# Tuning a minibinder against an M24 family metallopeptidase

The target is an M24 family metallopeptidase from Nocardia terpenica.

Target sequence: MRCGNRSGRSVRLRLQRIRGGISIAHNEVAFSGEPSEIPLRKGDLFGVDVSLKKDGWCGDTQRMWIVGDETSAQARLLNAVGYQAMCLGISLVRPGAEVQSIARQVQAYVESYGFSMLRVASATGHSIGRVHADGWLIPYYEDPSNAGRVLEKGMVITVEPFISAGSGEGVRLQNSTRSAVSADGALTTYWEHVVAVTDTGCEVLDLREGEDVTFYDHRG

Starting minibinder: GIFFDFDDFDDEDDEDDEEEDEEEIRRFSSSSREIIKMIFELIAEAEGQDPDEINKLILRLWKLLEEN

Predicted complex (target, then binder):
């Protein structure tokens, strides 16, 4: 390729004084994958989680792609359900909402498609602020840790349900990043936004241009 | 989000009154959002061209973020 130095130099200038990291989701690798030269193949579910701190405050966003825009019907449906599961979670964020009620509704939605919530250590949302995870870990499935937790105005949390096309059991590998994989090798996906609880609902703080996170369940 | 273990980013902050942080969080999160948005736009452009370029771009971005 002709040198990308001009575009790379511009990126370097824009990233000055910004600390952060990148982790990878790739098919059965659900999260915390290390960036690498492992080939992407047409049809893969591929995701990038960008975490960074600017001006004393953390940002944390995950987006997925289908490599080449064509994939199996299962992968396409799984990825679409994963996105809508996040949107459903966002739609339920409001002052007074019980975290367990949000988690049950997200879980029920995902399971209605025959998919599973991924269950493995740290497959959770979290509160976020001046540090990346500053109090709560928030599973988006029914879990005892959600009991009694109620959202209040001013809280800032991530909405990031992790889902699997298989059993939902996960394993943390003993590698440098402790990446998580589905135990049965099934495809996984997750999408993530950061939301602030407002007087009446929430504000999505990291919307991408043209993105619409309105929940819509096409089955009715 | 997944934790990156970069020294916890505990930068010797004094305790502040966090009840007034909502507007500050929105303002500063908007700044982080702009950078993250730029990163995702670069990745989407690379994906549209050549899958091998996605990995090269991500490795470059990762190194740049790690250097700071």
């Amino acid at each position: 390729m002709r040198c990308g130095n001009r575009s790379g130099r511009s990126v370097r200038l824009r990233l000055q004084r910004i600390r952060g990291g990148i982790s990878i989701a790739h098919n059965e690798v659900a999260f915390s994958g290390e960036p690498s030269e492992i080939p992407l193949r047409k049809g893969d579910l591929f995701g990038v989680d960008v975490s960074l701190k600017k001006d004393g405050w953390c940002g944390d966003t995950q987006r997925m792609w289908i490599v080449g825009d064509e994939t199996s019907a299962q992968a396409r449906l799984l990825n679409a359900v994963g996105y809508q599961a996040m949107c459903l979670g966002i739609s339920l964020v409001r002052p007074g909402a019980e975290v367990q009620s949000i988690a049950r509704q997200v879980q029920a939605y995902v399971e209605s498609y025959g998919f599973s919530m991924l269950r493995v250590a740290s497959a959770t949302g979290h509160s976020i602020g001046r540090v990346h995870a500053d109090g709560w870990l928030i599973p988006y499935y029914e879990d005892p840790s959600n009991a009694g937790r109620v959202l209040e105005k001013g809280m800032v949390i991530t909405v990031e349900p992790f889902i699997s096309a298989g059993s939902g059991e996960g394993v943390r590998l003993q590698n440098s990043t402790r990446s998580a994989v589905s135990a049965d090798g099934a495809l996984t996906t997750y999408w993530e936004h950061v939301v602030a609880v407002t007087d009446t609902g929430c504000e999505v703080l990291d919307l991408r241009e043209g993105e619409d996170v309105t929940f819509y369940d096409h089955r009715g | 989000g997944i934790f990156f273990d970069f020294d916890d980013f505990d930068d010797e902050d004094d305790e502040d009154d966090e009840e007034e942080d909502e507007e500050e969080i929105r303002r500063f999160s908007s700044s982080s959002r702009e950078i993250i948005k730029m990163i995702f736009e670069l990745i989407a452009e690379a994906e549209g061209q050549d899958p091998d370029e996605i990995n090269k771009l991500i490795l470059r971005l990762w190194k740049l973020l790690e250097e700071n």

All structures and binding outcomes here are computed, and none has been tested by experiment.

## Design 1

The binder's Asp11, in helix 1, has no lasting contact with the target. What does D11N do?

Prediction: Computed binding is about the same, and the starting design stays. Asn11 also makes no stable contact, so the charge here probably matters little.

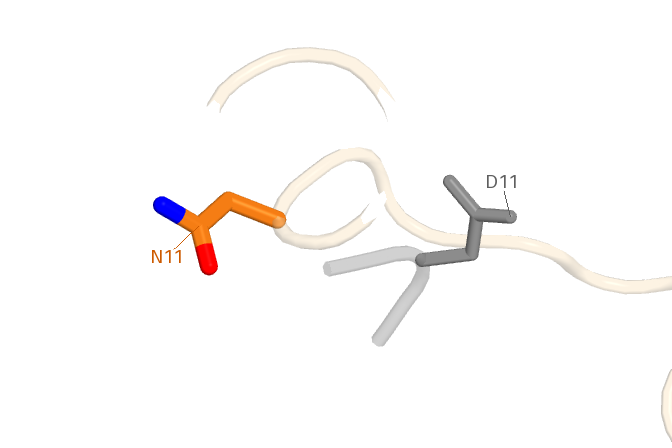
D11N, with no target residue near enough to draw; close-ups show old side chains in gray, new ones in orange and target residues in blue. Throughout, dashed lines are the polar contacts of just the one model drawn; some don't hold up in repeat predictions, and the text doesn't count them.

## Design 2

In binder helix 2, Arg26 forms a salt bridge with the target's Glu203, and Ser29 rests against its Leu205. How does R26I/S29M fare?

Prediction: Predicted binding is much weaker, with no reliable placement of the binder. Isoleucine cannot keep the salt bridge, a plausible cost, but either mutation could be responsible.

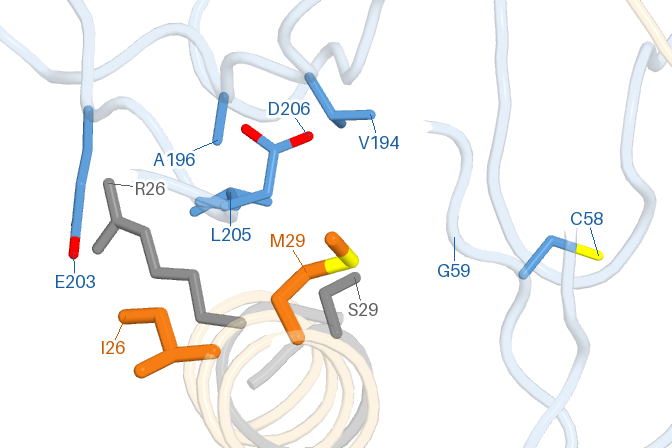
R26I/S29M near the target's Val194, Ala196, Glu203 and Leu205.

## Design 3

Phe4, in the binder's opening loop, lies against the target's Gly21, Ile22 and Ser51. What follows from F4T?

Prediction: Predicted affinity hardly moves, and the mutation is not kept. Thr4 has no persistent contacts, suggesting that the ring's packing adds little.

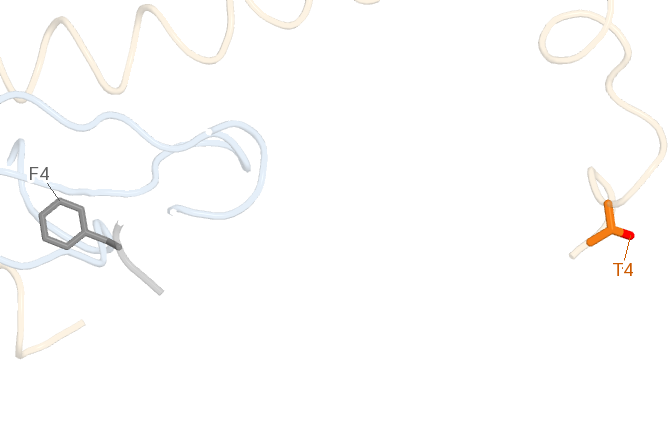
F4T, with no target residue close enough to show.

## Design 4

Ile54, in binder helix 3, packs against the target's Leu40 and Phe46. What is the effect of I54K?

Prediction: Computed binding goes down sharply, and the model cannot dock the binder with confidence. Burying a charge against these hydrophobic side chains is probably costly.

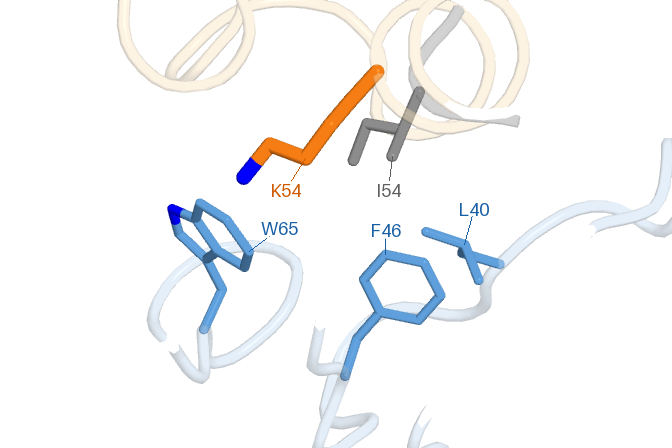
I54K beside the target's Leu40, Phe46 and Trp65.

## Design 5

The binder's Ser29 touches the target's Leu205, while Arg33, a helical turn along, touches Leu205 and Asp206. What does S29M/R33Q do?

Prediction: Predicted affinity increases, making this the best design so far. Met29 spreads across the target's Trp57, Ile128, Gly129, Val156 and Leu205, apparently filling a hydrophobic patch that serine cannot span. Gln33 adds a hydrogen bond to the target's Thr61. Either may supply the gain, but methionine's fit here points to R26I as the likelier problem in design 2.

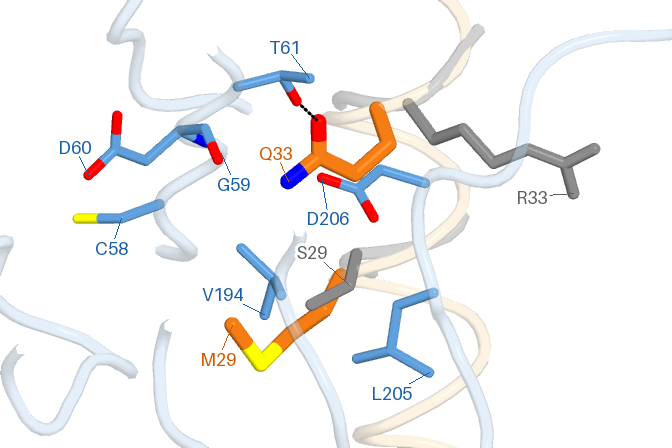
S29M/R33Q near the target's Gly59, Thr61, Leu205 and Asp206.

## Design 6

The binder's Glu22, in helix 2, leans on the target's Lys153. How does E22S compare with the best design so far?

Prediction: Computed binding holds level, so Glu22 stays. Serine only grazes the target's Gly154, suggesting that the lysine contact is dispensable.

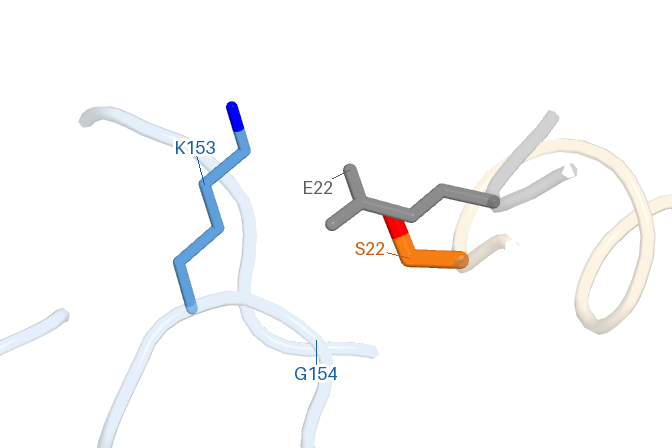
E22S beside the target's Lys153 and Gly154.

## Design 7

The binder's Gln33 hydrogen-bonds to the target's Thr61 and touches Gly59, Leu205 and Asp206. Binder Trp62, in helix 3, covers the target's Ile22, Glu34 and Pro35. What happens with Q33G/W62Y?

Prediction: The pair is predicted to weaken binding. Gly33 loses the hydrogen bond and only brushes the target's Asp206, while Tyr62 no longer reaches its Glu34. Either loss could matter, as could glycine's tendency to loosen a helix.

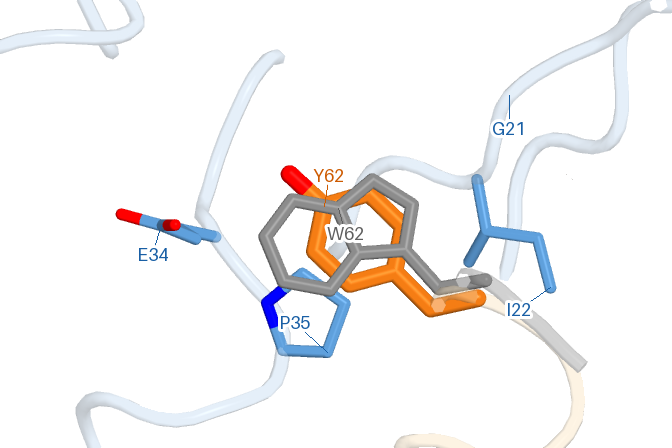
W62Y with the target's Ile22, Glu34 and Pro35.

## Design 8

Ile43, in binder helix 2, sits against the target's Val48 and Trp65. What does I43V do?

Prediction: Predicted affinity decreases steeply. Valine keeps the target's Trp65 but loses Val48, and the binder shifts. Only a methyl group is removed, so the site seems to demand a close fit.

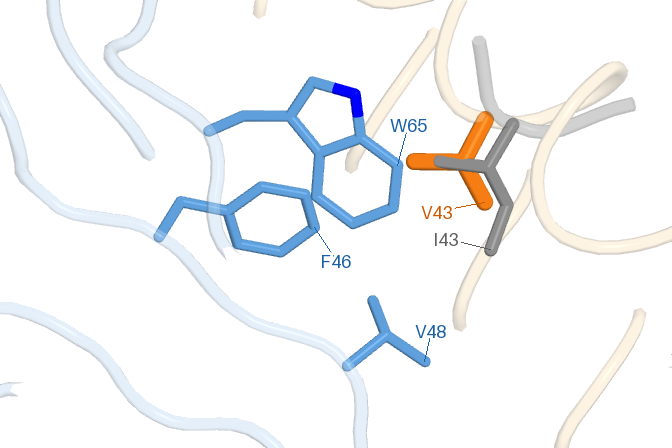
I43V among the target's Phe46, Val48 and Trp65.

## Design 9

The binder's Glu47, in helix 2, lies against the target's Trp65. How does E47Q fare?

Prediction: This mutation is predicted to impair binding severely. Gln47 still touches the tryptophan, though the binder's distant Arg26 and Met29 lose some packing. The negative charge may matter, but the local contacts do not explain the drop.

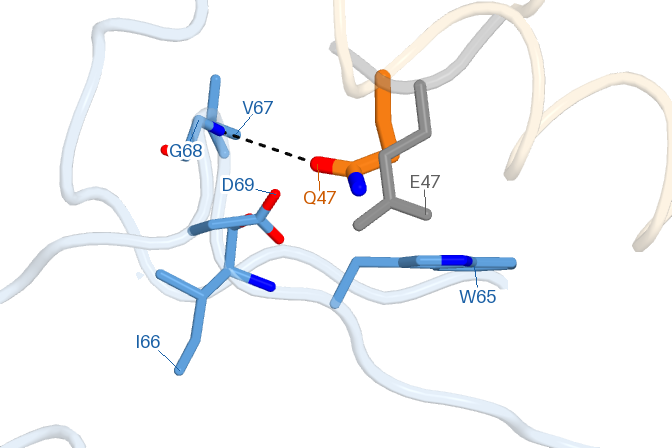
E47Q near the target's Trp65, Val67 and Gly68.

## Design 10

Ile25, in binder helix 2, touches the target's Trp57. What is the result of I25F?

Prediction: Computed binding goes down. Phe25 also reaches the target's Gly129, Val156 and Leu205, but the binder moves and its Met29 loses the target's Trp57 and Ile128. The ring probably competes for a patch that methionine already fills.

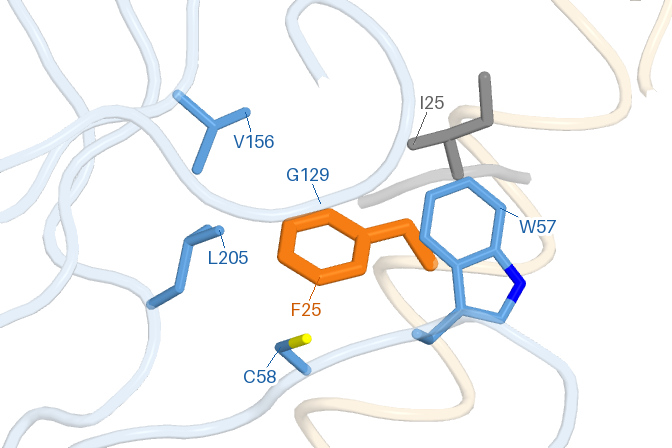
I25F with the target's Trp57, Gly129, Val156 and Leu205.

## Design 11

The binder's Ile43 meets the target's Val48 and Trp65, and its Ile58, in helix 3, meets the target's Ile22, Pro35 and Phe46. What does I43Y/I58F do?

Prediction: Predicted binding is far weaker, and no dependable binding mode emerges. The rings may overcrowd the interface. That would agree with a close fit at position 43, although neither mutation is tested alone.

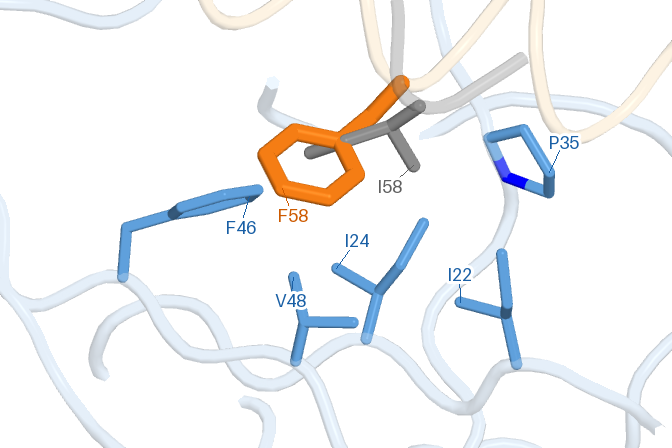
I58F among the target's Ile22, Ile24, Pro35 and Phe46.

## Design 12

The binder's Arg26 pairs with the target's Glu203 and touches Ala196. Binder Phe40, in helix 2, lies across the target's Val48, Val50, Thr61, Gln62, Arg63 and Trp65. What follows from R26T/F40N?

Prediction: Predicted affinity decreases greatly, and the binder's position becomes uncertain. Threonine cannot form the salt bridge, and small, polar asparagine is unlikely to replace the ring's broad packing. Their separate costs are unknown.

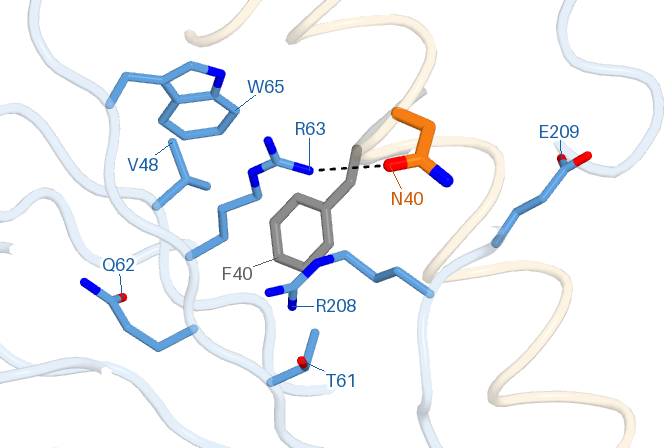
F40N near the target's Val48, Thr61, Arg63 and Trp65.

## Design 13

The binder's Phe9, in helix 1, has no regular target contact. Its Ile36, in helix 2, packs on the target's Val50, Leu52, Gly59 and Asp60. How does F9Y/I36F fare?

Prediction: Computed binding is essentially unchanged, and neither mutation is kept. Tyr9 stays unengaged, while Phe36 adds the target's Thr61 and Asp206. The binder shifts and its Met29 loses packing, perhaps cancelling any benefit.

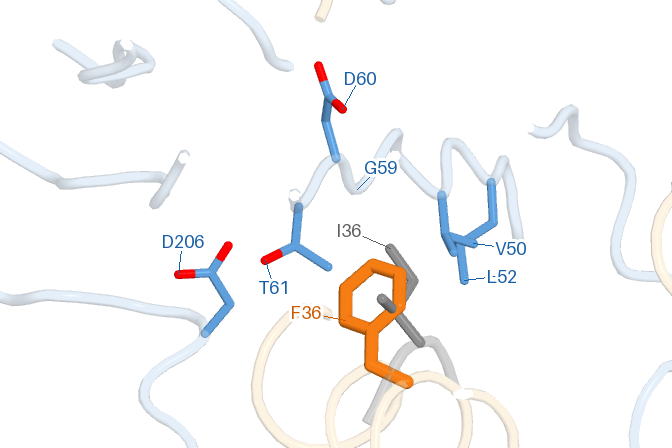
I36F with the target's Val50, Leu52, Thr61 and Asp206.

## Design 14

Ser30, in binder helix 2, just skims the target's Leu205. What does S30K do?

Prediction: The mutation is predicted to strengthen binding and joins the best design so far. Lys30 lies along the target's Leu205 and forms a salt bridge with its Glu203. A long carbon chain with a positive tip seems well matched to this greasy and acidic pair.

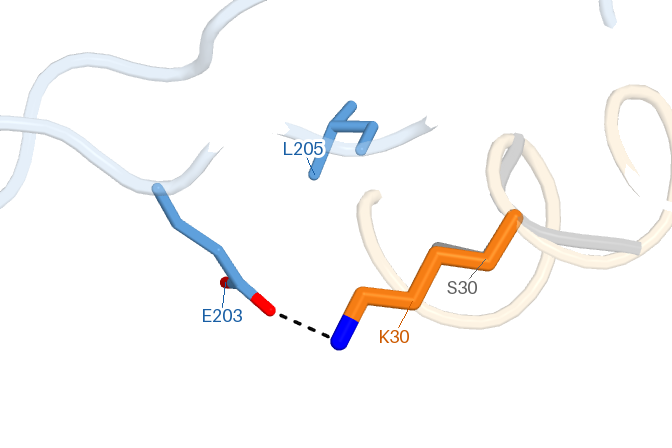
S30K beside the target's Glu203 and Leu205.

## Design 15

The binder's Glu47 touches the target's Trp65 and here also hydrogen-bonds to the backbone of its Gly68. What happens with E47D?

Prediction: Computed binding goes down markedly. Aspartate keeps the charge and the hydrogen bond but loses the tryptophan. Taken with E47Q, this suggests that the position needs both glutamate's length and its carboxylate.

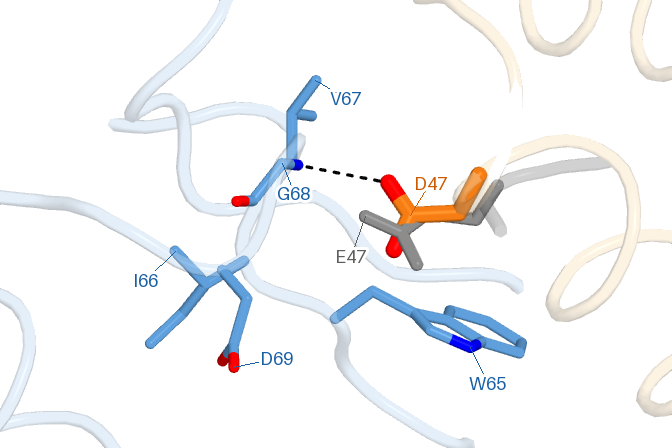
E47D near the target's Trp65, Val67 and Gly68.

## Design 16

The binder's Glu22 touches the target's Lys153 and Gly154, while its Leu59, in helix 3, has no consistent partner. What is the effect of E22F/L59R?

Prediction: Predicted binding is much weaker. Phe22 contacts the target's Gly154 and Ala196, and Arg59 touches its Pro35 and hydrogen-bonds to the Ser36 backbone. The binder also shifts, with Arg26 and Met38 losing packing, which may outweigh the new contacts.

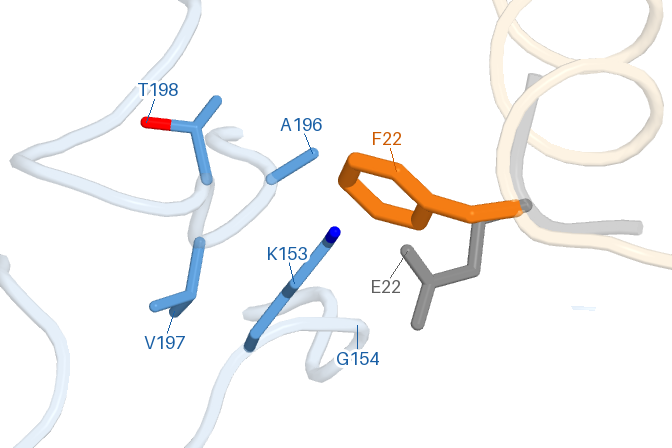
E22F near the target's Lys153, Gly154 and Ala196.

## Design 17

In binder helix 2, Lys37 only just reaches the target's Glu209, and Met38 rests on its Arg14. How does K37L/M38E fare?

Prediction: The pair is predicted to improve binding, and both mutations enter the best design so far. Leu37 packs against the target's Asp206 and Arg208, and Glu38 forms a salt bridge with its Arg14. Closer packing, charge pairing or both could account for the gain.

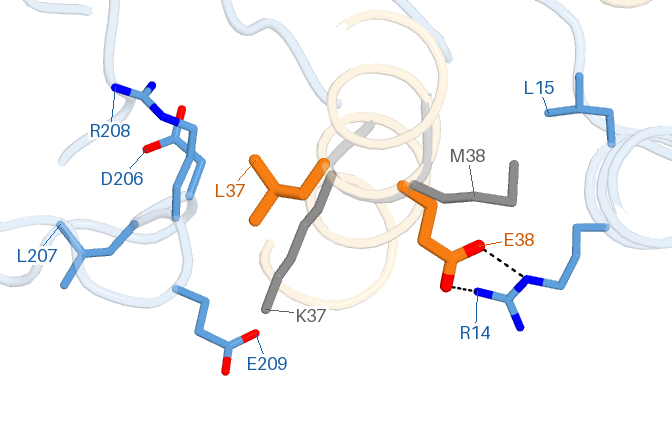
K37L/M38E with the target's Arg14, Asp206, Arg208 and Glu209.

## Design 18

The binder's Glu22 now forms a salt bridge with the target's Lys153 and touches Gly154, while binder Leu59 grazes the target's Pro35 and Glu37. What does E22F/L59R do in this setting?

Prediction: Predicted affinity is about level, and the pair is not kept. Phe22 meets the target's Gly154, Ala196 and Val197, and Arg59 hydrogen-bonds to its Pro35 backbone. Unlike in design 16, the binder stays in place, perhaps steadied by K37L/M38E.

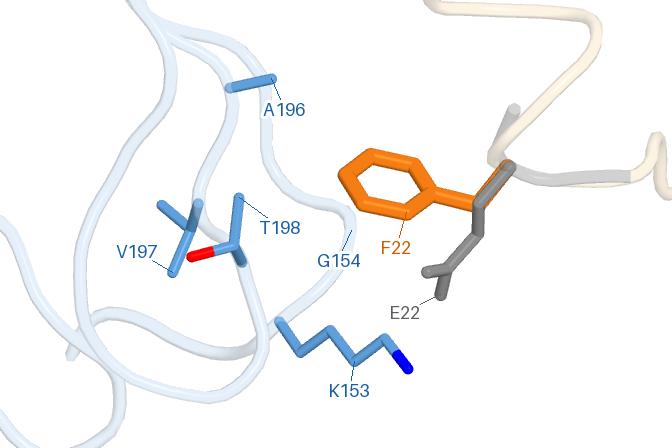
E22F near the target's Lys153, Gly154, Ala196 and Val197.

## What the target wants

The best overall is design 17, carrying S29M/S30K/R33Q/K37L/M38E. Its interface is modelled with confidence, and its predicted binding is far stronger than that of the starting design.

Final sequence: GIFFDFDDFDDEDDEDDEEEDEEEIRRFMKSSQEIILEIFELIAEAEGQDPDEINKLILRLWKLLEEN

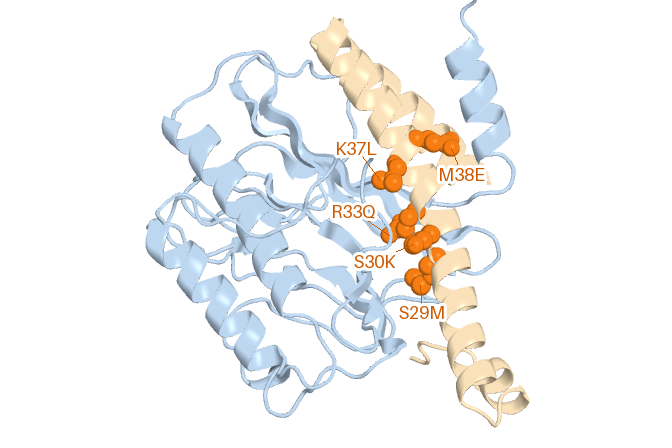
The final complex, with the target in pale blue, the binder in pale orange and the mutated side chains as orange spheres.

The predictions favor closely fitted hydrophobic side chains on binder helices 2 and 3. Ile43 against the target's Val48 and Trp65, and Ile54 against its Leu40 and Phe46, have the clearest support. Ile25 and Met29 share the patch around the target's Trp57. The binder's Phe40, Ile58 and Trp62 also pack broadly, and Leu37 adds contact, though these are changed only in pairs.

Among polar residues, the predictions favor Glu47 beside the target's Trp65 and Gly68, and Lys30 opposite its Glu203. With less certainty, they support Arg26 facing that same glutamate, Gln33 bonding to the target's Thr61, and Glu38 pairing with its Arg14. Binder positions 4, 11 and 22 tolerate the single mutations tried.

The predictions argue against a charge at binder position 54, a smaller side chain at 43, a ring at 25 beside Met29, and even conservative replacements of Glu47. Extra contacts appear to offer little when they push the binder out of place.